Designing a nanobody against the Alistipes LPP20 lipoprotein

The target is the LPP20 lipoprotein from Alistipes, or possibly one domain of it. The site lies mainly on its β-strands, with a helical patch alongside.

Target sequence: MKKMLYWTGVLTLTILFASCSSSRKASKSTPVTPGEIEVTIPLGGPEYQSDAEYWRAVQTGTSKDMSMAKKVAMQNARQDLAATVQHEVKAVIENYGQNAAVGAKNENEALYQEMARTVINQQMNGVELVGEKLFRLEDGSYRYHVCLQMSRESLGAGLSDALSNDDRLKLEFDKAQFKKVFDEEMARFAEQK

Starting nanobody (VHH): QVQLVESGGGSVQAGGSLRLSCAASGKVGIILKAGWFRQAPGKEREGVAALRNVDGSTYYADSVKGRFTVSLDNAKNTVYLQMNSLKPEDTALYYCAATEIVRGLGGIFEGFDYWGQGTQVTVSA

Predicted structure:
């Protein structure tokens, strides 16, 4: 009985304590140059950055009220995420137009871009909150940090579906070529980050 | 480091009440999520009650809804579980859990960084 109680309780606590040492090389280090202090960025790890699968945006909000601080952080992160997604998708449509047989003479680029903006705005209703951290400032107010993400694959599928089904575009739209350009551009953008 | 220490467990007859406390000590920031879990002999550990600090929202396992109440005292960094109308089925080792960072898409009973050692609750018929 003593060994089983000890093994169950103490081992669990010991394992949890030892797991805290899983920090990577990117953890805190003392500055070696006088006058420099390393600043830890909240939600700064690679799981909070855009990668090959997700766009991610980290933002903050400050308020005397915790809930309002979160609301402001969420609004800022949505704006940041939308701007990044719109920028990258705009490039996809431009490159698709250059690489597709129809794209050599694409009078419909503005329509593609407008439909893309519509799909992006629709997908913003489904962005995911994947990180939260809260600080209390010296003046008693709160600074809320959030990380939002959106799936690149989900958005790509939504774009492809919308373009394939539009009566004005469906006969010219090359779904396979669009997917190829989308995937190539997403990989290029993920590497730059 | 943050340590969580439970107290308030014990033996009680069916229909009775107990209040569990979980004090967080060490270098504690703001707890964003806290909860209570339990493990009965021969069973897997299960989530019992949890709360989100930002808006005070609470979540309960179906088996304890209406009988248990979870709360957090931010000034004391202490999580409570008020257990009323206790049943023999509530007999278990009760653990508290907390985190200062919410990560990923896990459910309310996932993603806790800190765990207590547990406090025994025994409910006799």
């Amino acid at each position: 009985m003593k060994k089983m109680l000890y093994w169950t309780g103490v081992l669990t606590l010991t394992i949890l304590f030892a797991s805290c040492s899983s920090s990577r090389k990117a953890s805190k280090s003392t500055p070696v140059t006088p006058g420099e202090i390393e600043v830890t960025i909240p939600l700064g790890g690679p799981e909070y950055q855009s990668d090959a699968e997700y766009w991610r945006a980290v933002q903050t909000g400050t308020s005397k009220d915790m809930s309002m601080a979160k609301k402001v952080a969420m609004q800022n992160a949505r704006q940041d995420l939308a701007a990044t997604v719109q920028h990258e998708v705009k490039a996809v449509i431009e490159n698709y137009g250059q690489n597709a047989a129809v794209g050599a003479k694409n009078e419909n680029e503005a329509l593609y871009q407008e439909m893309a903006r519509t799909v992006i705005n629709q997908q913003m209703n489904g962005v995911e909150l994947v990180g939260e951290k809260l600080f209390r400032l010296e003046d008693g107010s709160y600074r809320y940090h959030v990380c939002l993400q959106m799936s690149r694959e989900s958005l790509g599928a939504g774009l492809s579906d919308a373009l394939s089904n539009d009566d004005r575009l469906k006969l010219e739209f090359d779904k396979a070529q669009f997917k190829k350009v989308f995937d190539e551009e997403m990989a290029r953008f993920a590497e730059q980050k | 480091q943050v340590q969580l220490v439970e107290s308030g467990g014990g033996s009680v007859q069916a229909g009775g009440s107990l209040r569990l406390s979980c004090a967080a000590s060490g270098k504690v920031g703001i707890i964003l999520k806290a909860g209570w879990f339990r493990q009965a002999p021969g069973k897997e550990r299960e989530g019992v009650a949890a709360l989100r600090n930002v808006d005070g929202s609470t979540y309960y396992a179906d088996s304890v809804k209406g009988r248990f109440t979870v709360s957090l005292d931010n000034a004391k960094n202490t999580v409570y579980l008020q257990m009323n109308s206790l049943k023999p089925e509530d007999t278990a080792l009760y653990y508290c859990a907390a985190t200062e960072i919410v990560r990923g898409l896990g459910g309310i009973f996932e993603g806790f960084d800190y765990w207590g050692q547990g406090t025994q609750v025994t409910v006799s018929a």

Numbering runs sequentially along each chain, without an antibody scheme. All structures and binding effects here are computed predictions, not experimental findings. Each variant is built on and compared with the current lead, initially the starting nanobody.

1. What does I30→F do in the binder's CDR1, where isoleucine rests against target L134, F135, R136 and Y142? Result: The predicted effect is strongly negative, and isoleucine stays. No reliable pose emerges; the aromatic ring may be too bulky for this patch.

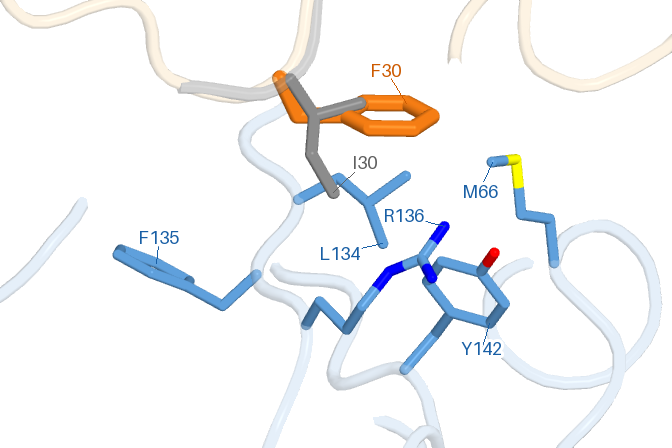
I30→F overlaid on the earlier pose near target L134, F135, R136 and Y142, with the old side chain gray, the new one orange and target residues blue. Here and below, any dashes link polar atoms that lie close in one sampled model; a bond that most other predictions lack is treated as absent in the text.

2. Binder L32 lies against target E132, K133 and L134, while R103 in CDR3 grazes target Y48 and V130. What follows from L32→I with R103→K? Result: The pair is predicted to be tolerated, without clear gain, and is not kept. I32 retains E132 and K133 but loses L134, and K103 makes the same glancing contacts as arginine. Both replacements preserve side-chain character, which may explain the small difference.

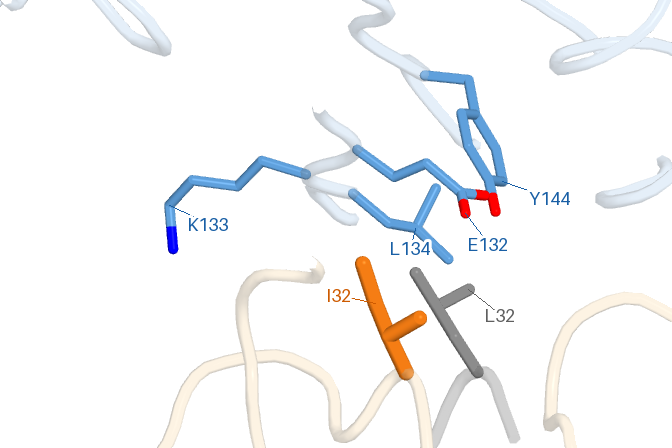
L32→I beside target E132, K133, L134 and Y144.

3. How does I101→F fare in CDR3, where isoleucine leans on target K133? Result: Predicted affinity is lower, so the current lead stands. The variant cannot be placed with confidence, leaving a poor fit of the larger ring as only a possible cause.

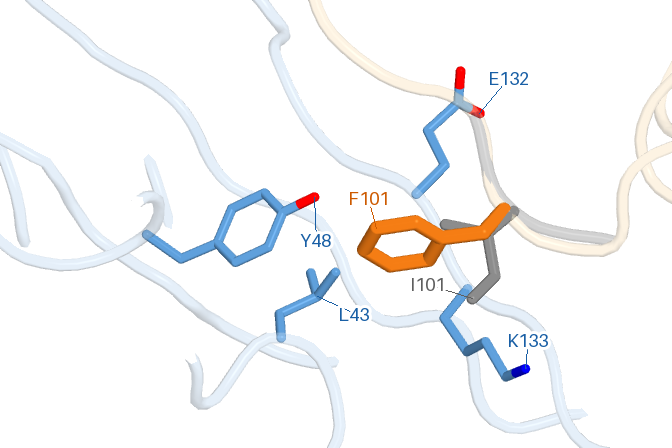
I101→F near target L43, Y48, E132 and K133.

4. What happens when R52→K in CDR2 joins V102→I and R103→F in CDR3? R52 has no steady partner, V102 contacts target E132 and shares a backbone hydrogen bond with it, and R103 brushes target Y48 and V130. Result: The combination is predicted to weaken binding and is dropped. With three replacements and no dependable pose, the cause is unresolved.

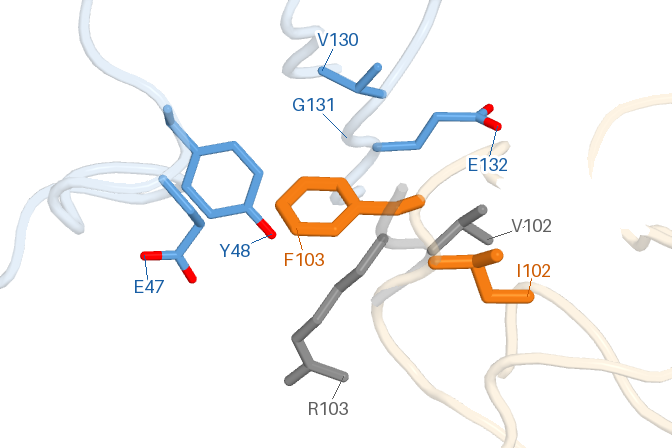
V102→I and R103→F overlaid on the earlier pose near target Y48, V130 and E132.

5. What is the effect of I30→V, which shortens the CDR1 side chain touching target L134, F135, R136 and Y142? Result: The replacement is predicted to be advantageous and enters the current lead. Valine keeps L134, F135 and R136 but loses Y142. The contacts alone do not explain the gain; a smaller branched side chain may settle more easily against the strand.

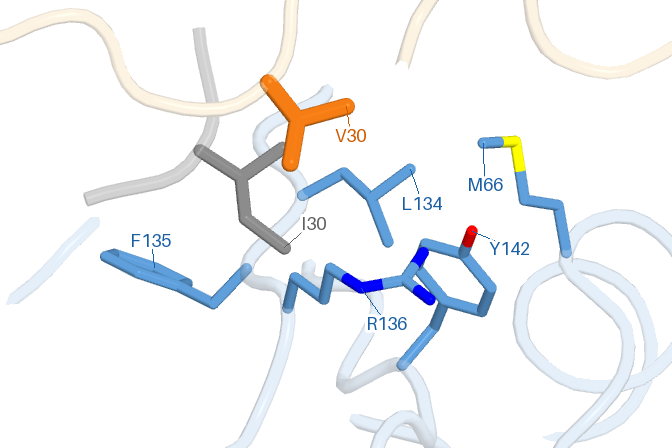
I30→V beside target L134, F135, R136 and Y142.

6. In CDR3, E100 only skims target E132 and K133, while V102 holds E132 through packing and a backbone hydrogen bond. What do E100→D and V102→L do together? Result: Predicted affinity is higher, and both are carried forward. The pose shifts, D100 forms a salt bridge with K133, and L102 preserves both E132 interactions. Binder V30 gains a backbone hydrogen bond with target L134 and regains Y142, while binder I101 moves from target K133 to L43. Binder V54 loses its hydrogen bond to target S67 and its contact with K70. The new charge pair and backbone bond plausibly outweigh these losses, though neither replacement can be credited alone.

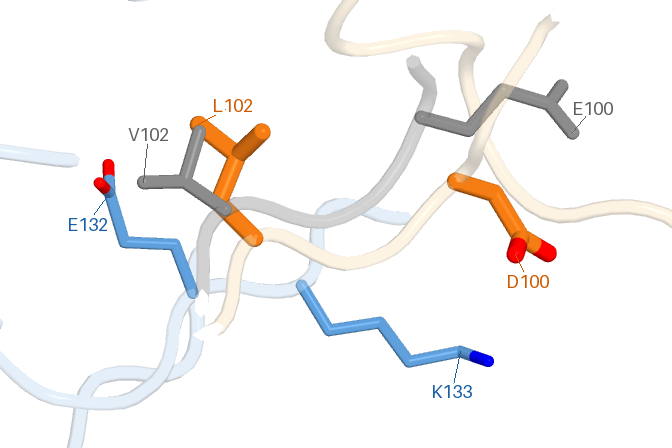
E100→D and V102→L beside target E132 and K133.

7. Binder L32 sits against target E132, K133 and L134, and binder D100 pairs with K133. How does the complex respond to L32→Y with D100→N? Result: The pair is predicted to destabilize it severely and is discarded. No trustworthy pose is found. Tyrosine adds bulk and asparagine removes the negative charge, and either could be responsible.

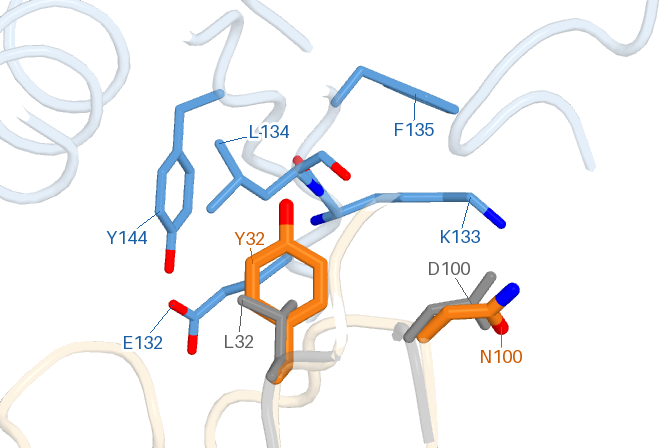
L32→Y and D100→N overlaid on the earlier pose near target E132, K133 and L134.

8. What about D100→T alone, at the CDR3 residue that forms the salt bridge with target K133? Result: Predicted affinity is much lower, and aspartate remains. The pose shifts, and threonine makes a hydrogen bond to K133 in place of the bridge. This suggests that a neutral hydroxyl is a poor substitute for a carboxylate facing this lysine.

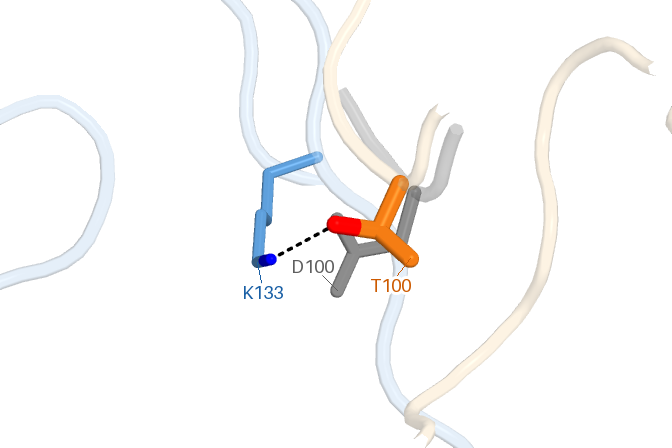
D100→T beside target K133.

9. What comes of combining G29→D in CDR1 with D100→E and L105→G in CDR3? G29 lightly touches target L134 and F135, D100 bridges to target K133, and L105 by now has no stable contact. Result: The variant is predicted to strengthen binding and becomes the current lead. D29 rests against K133 and F135, and both D29 and E100 form salt bridges with K133. G105 still lacks a steady partner. Binder V30 loses its backbone bond with L134, and binder I101 leaves target L43. Offering the lysine an acid from each loop probably helps, although the three replacements are not tested separately.

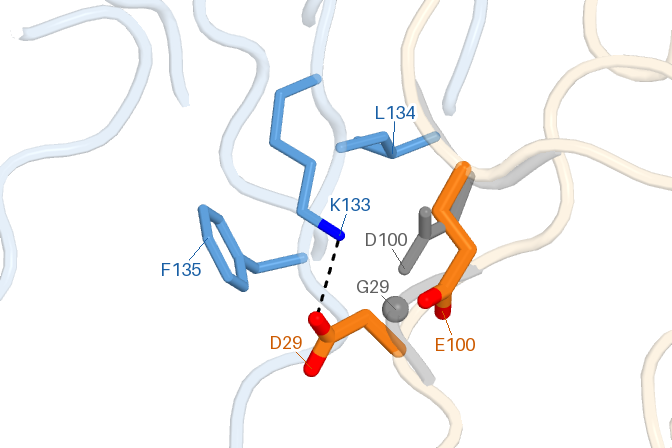
G29→D and D100→E near target K133, L134 and F135, with the old binder overlaid on the new pose.

10. V54 in CDR2 contacts target M66, S67 and Y144. In CDR3, L102 pairs its backbone with target E132, and G104 grazes target L129 and V130. What do V54→P, L102→R and G104→E bring? Result: Together they are predicted to be very damaging, and none is kept. The binding geometry is uncertain. Proline may distort CDR2, or the long charged side chains may disturb how CDR3 meets the strand.

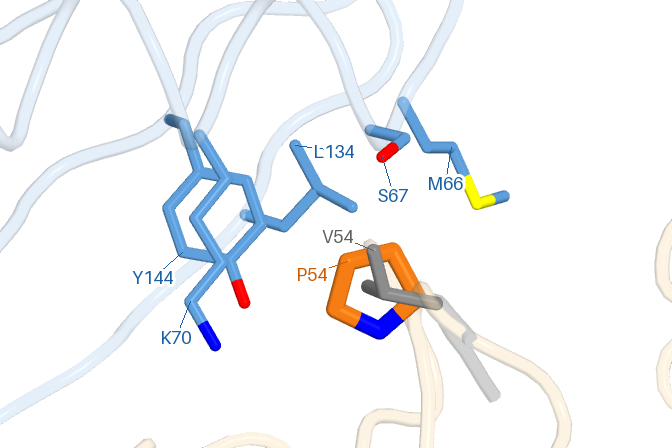
V54→P overlaid on the earlier pose near target M66, S67 and Y144.

11. How do I101→D, F112→Y and D113→S fare in CDR3? I101 now only brushes target Y48, E132 and K133, and the other two make no lasting contact. Result: The predicted effect is sharply negative, leaving the current lead unchanged. No reliable pose is available to explain it. An acid near E132 could be repelled, or the other replacements could reshape the loop.

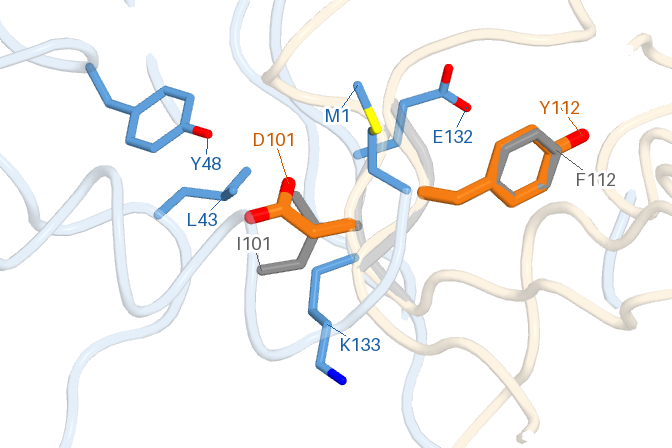
I101→D and F112→Y overlaid on the earlier pose, with target L43, Y48, E132 and K133.

12. Binder V30 touches target L134, F135, R136 and Y142, and binder R103 skims target Y48 and V130. What happens with V30→I and R103→P? Result: The pair is predicted to weaken binding greatly and is set aside. The variant has no well-defined pose. Isoleucine already compared unfavorably with valine in variant 5, and proline may strain the backbone beside binder L102, but their shares are unknown.

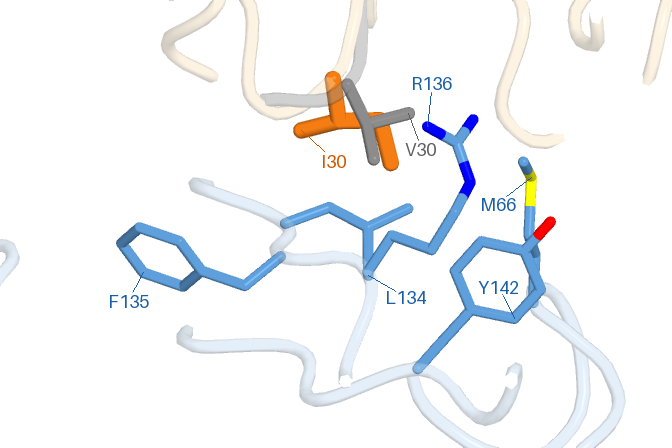
V30→I overlaid on the earlier pose near target L134, F135, R136 and Y142.

13. What follows from L102→K with D113→M in CDR3? L102 lies against target E132 and bonds to its backbone, whereas D113 has no regular partner. Result: Predicted affinity is far lower, and neither is adopted. The variant cannot be placed reliably. As in variant 10, a positive charge at 102 accompanies a large loss despite the nearby acidic E132, though neither variant isolates it.

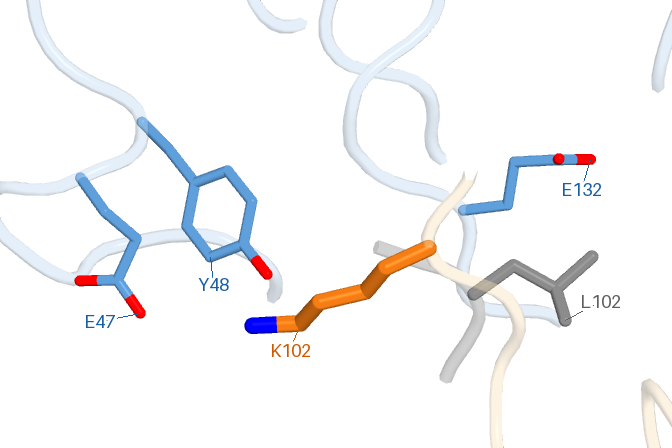
L102→K overlaid on the earlier pose near target E47, Y48 and E132.

14. What does L102→I do by itself, moving the branch point of the binder side chain that rests on target E132? Result: It is predicted to destabilize the complex, so leucine stays. I102 keeps both E132 interactions, and binder V54 and G104 gain hydrogen bonds to target S67 and V130, respectively. However, binder E100 loses its salt bridge with target K133, and binder V30 loses target R136. Branching nearer the backbone may nudge the loop, costing more than the new bonds repay.

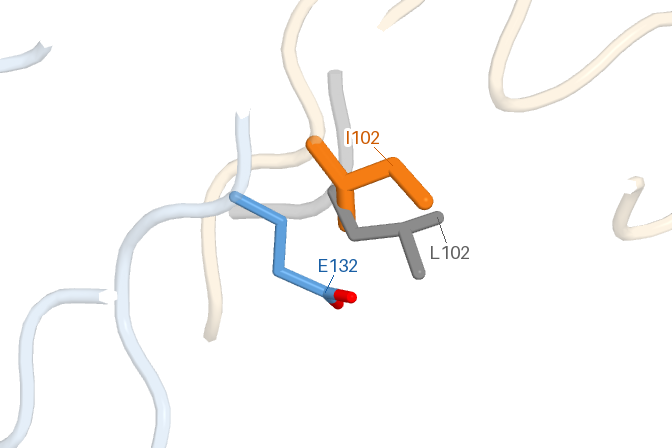
L102→I beside target E132.

15. How does V30→P play out in CDR1, where valine meets target L134, F135, R136 and Y142? Result: The replacement is predicted to be highly damaging, and valine is retained. In a shifted pose, proline keeps the first three contacts but loses Y142. Binder L32 reaches target Y144, and binder V54 gains a hydrogen bond to target S67. Variant 5 also lost Y142 yet improved, so proline's rigid backbone and missing amide hydrogen are the likelier cause.

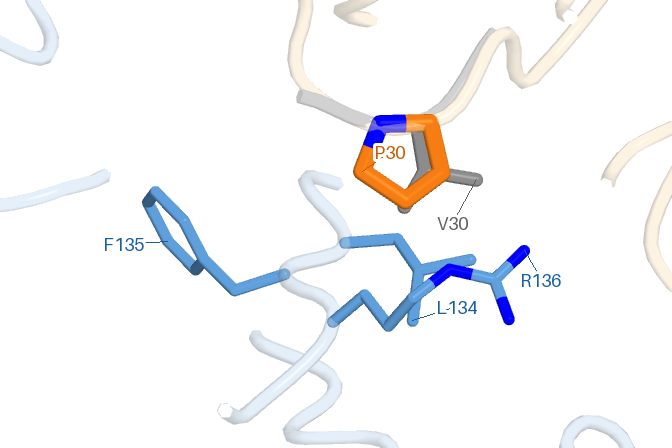
V30→P near target L134, F135 and R136, with the old binder overlaid on the new pose.

The best design is variant 9, with much higher predicted affinity than the start. It carries G29→D, I30→V, V102→L and L105→G, while position 100 has returned to glutamate.

Final sequence: QVQLVESGGGSVQAGGSLRLSCAASGKVDVILKAGWFRQAPGKEREGVAALRNVDGSTYYADSVKGRFTVSLDNAKNTVYLQMNSLKPEDTALYYCAATEILRGGGGIFEGFDYWGQGTQVTVSA

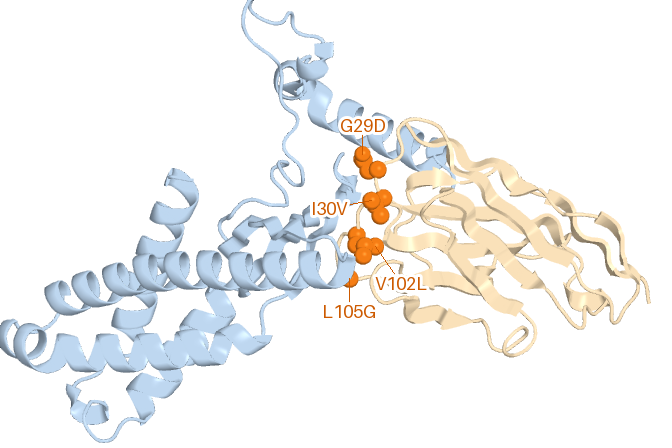
The whole final complex, with the target pale blue, the binder pale orange and side chains that differ from the start as orange spheres.

The predictions favor a binder that engages the target strand from E132 to R136 with both CDR1 and CDR3. They favor acids at binder positions 29 and 100 facing target K133, a compact valine at 30 against target L134 to R136 and Y142, and leucine at 102 with its backbone bonded to target E132. An aliphatic residue at binder position 32 completes this surface. In CDR2, N53 and V54 cover target M66, and V54 also reaches target S67 and Y144.

The predictions disfavor phenylalanine or proline at binder position 30, loss of the acid at 100, phenylalanine at 101 and isoleucine at 102. Tyrosine at 32, aspartate at 101, a positive charge at 102 and proline at 54 or 103 are also suspect, though they appear only in combinations.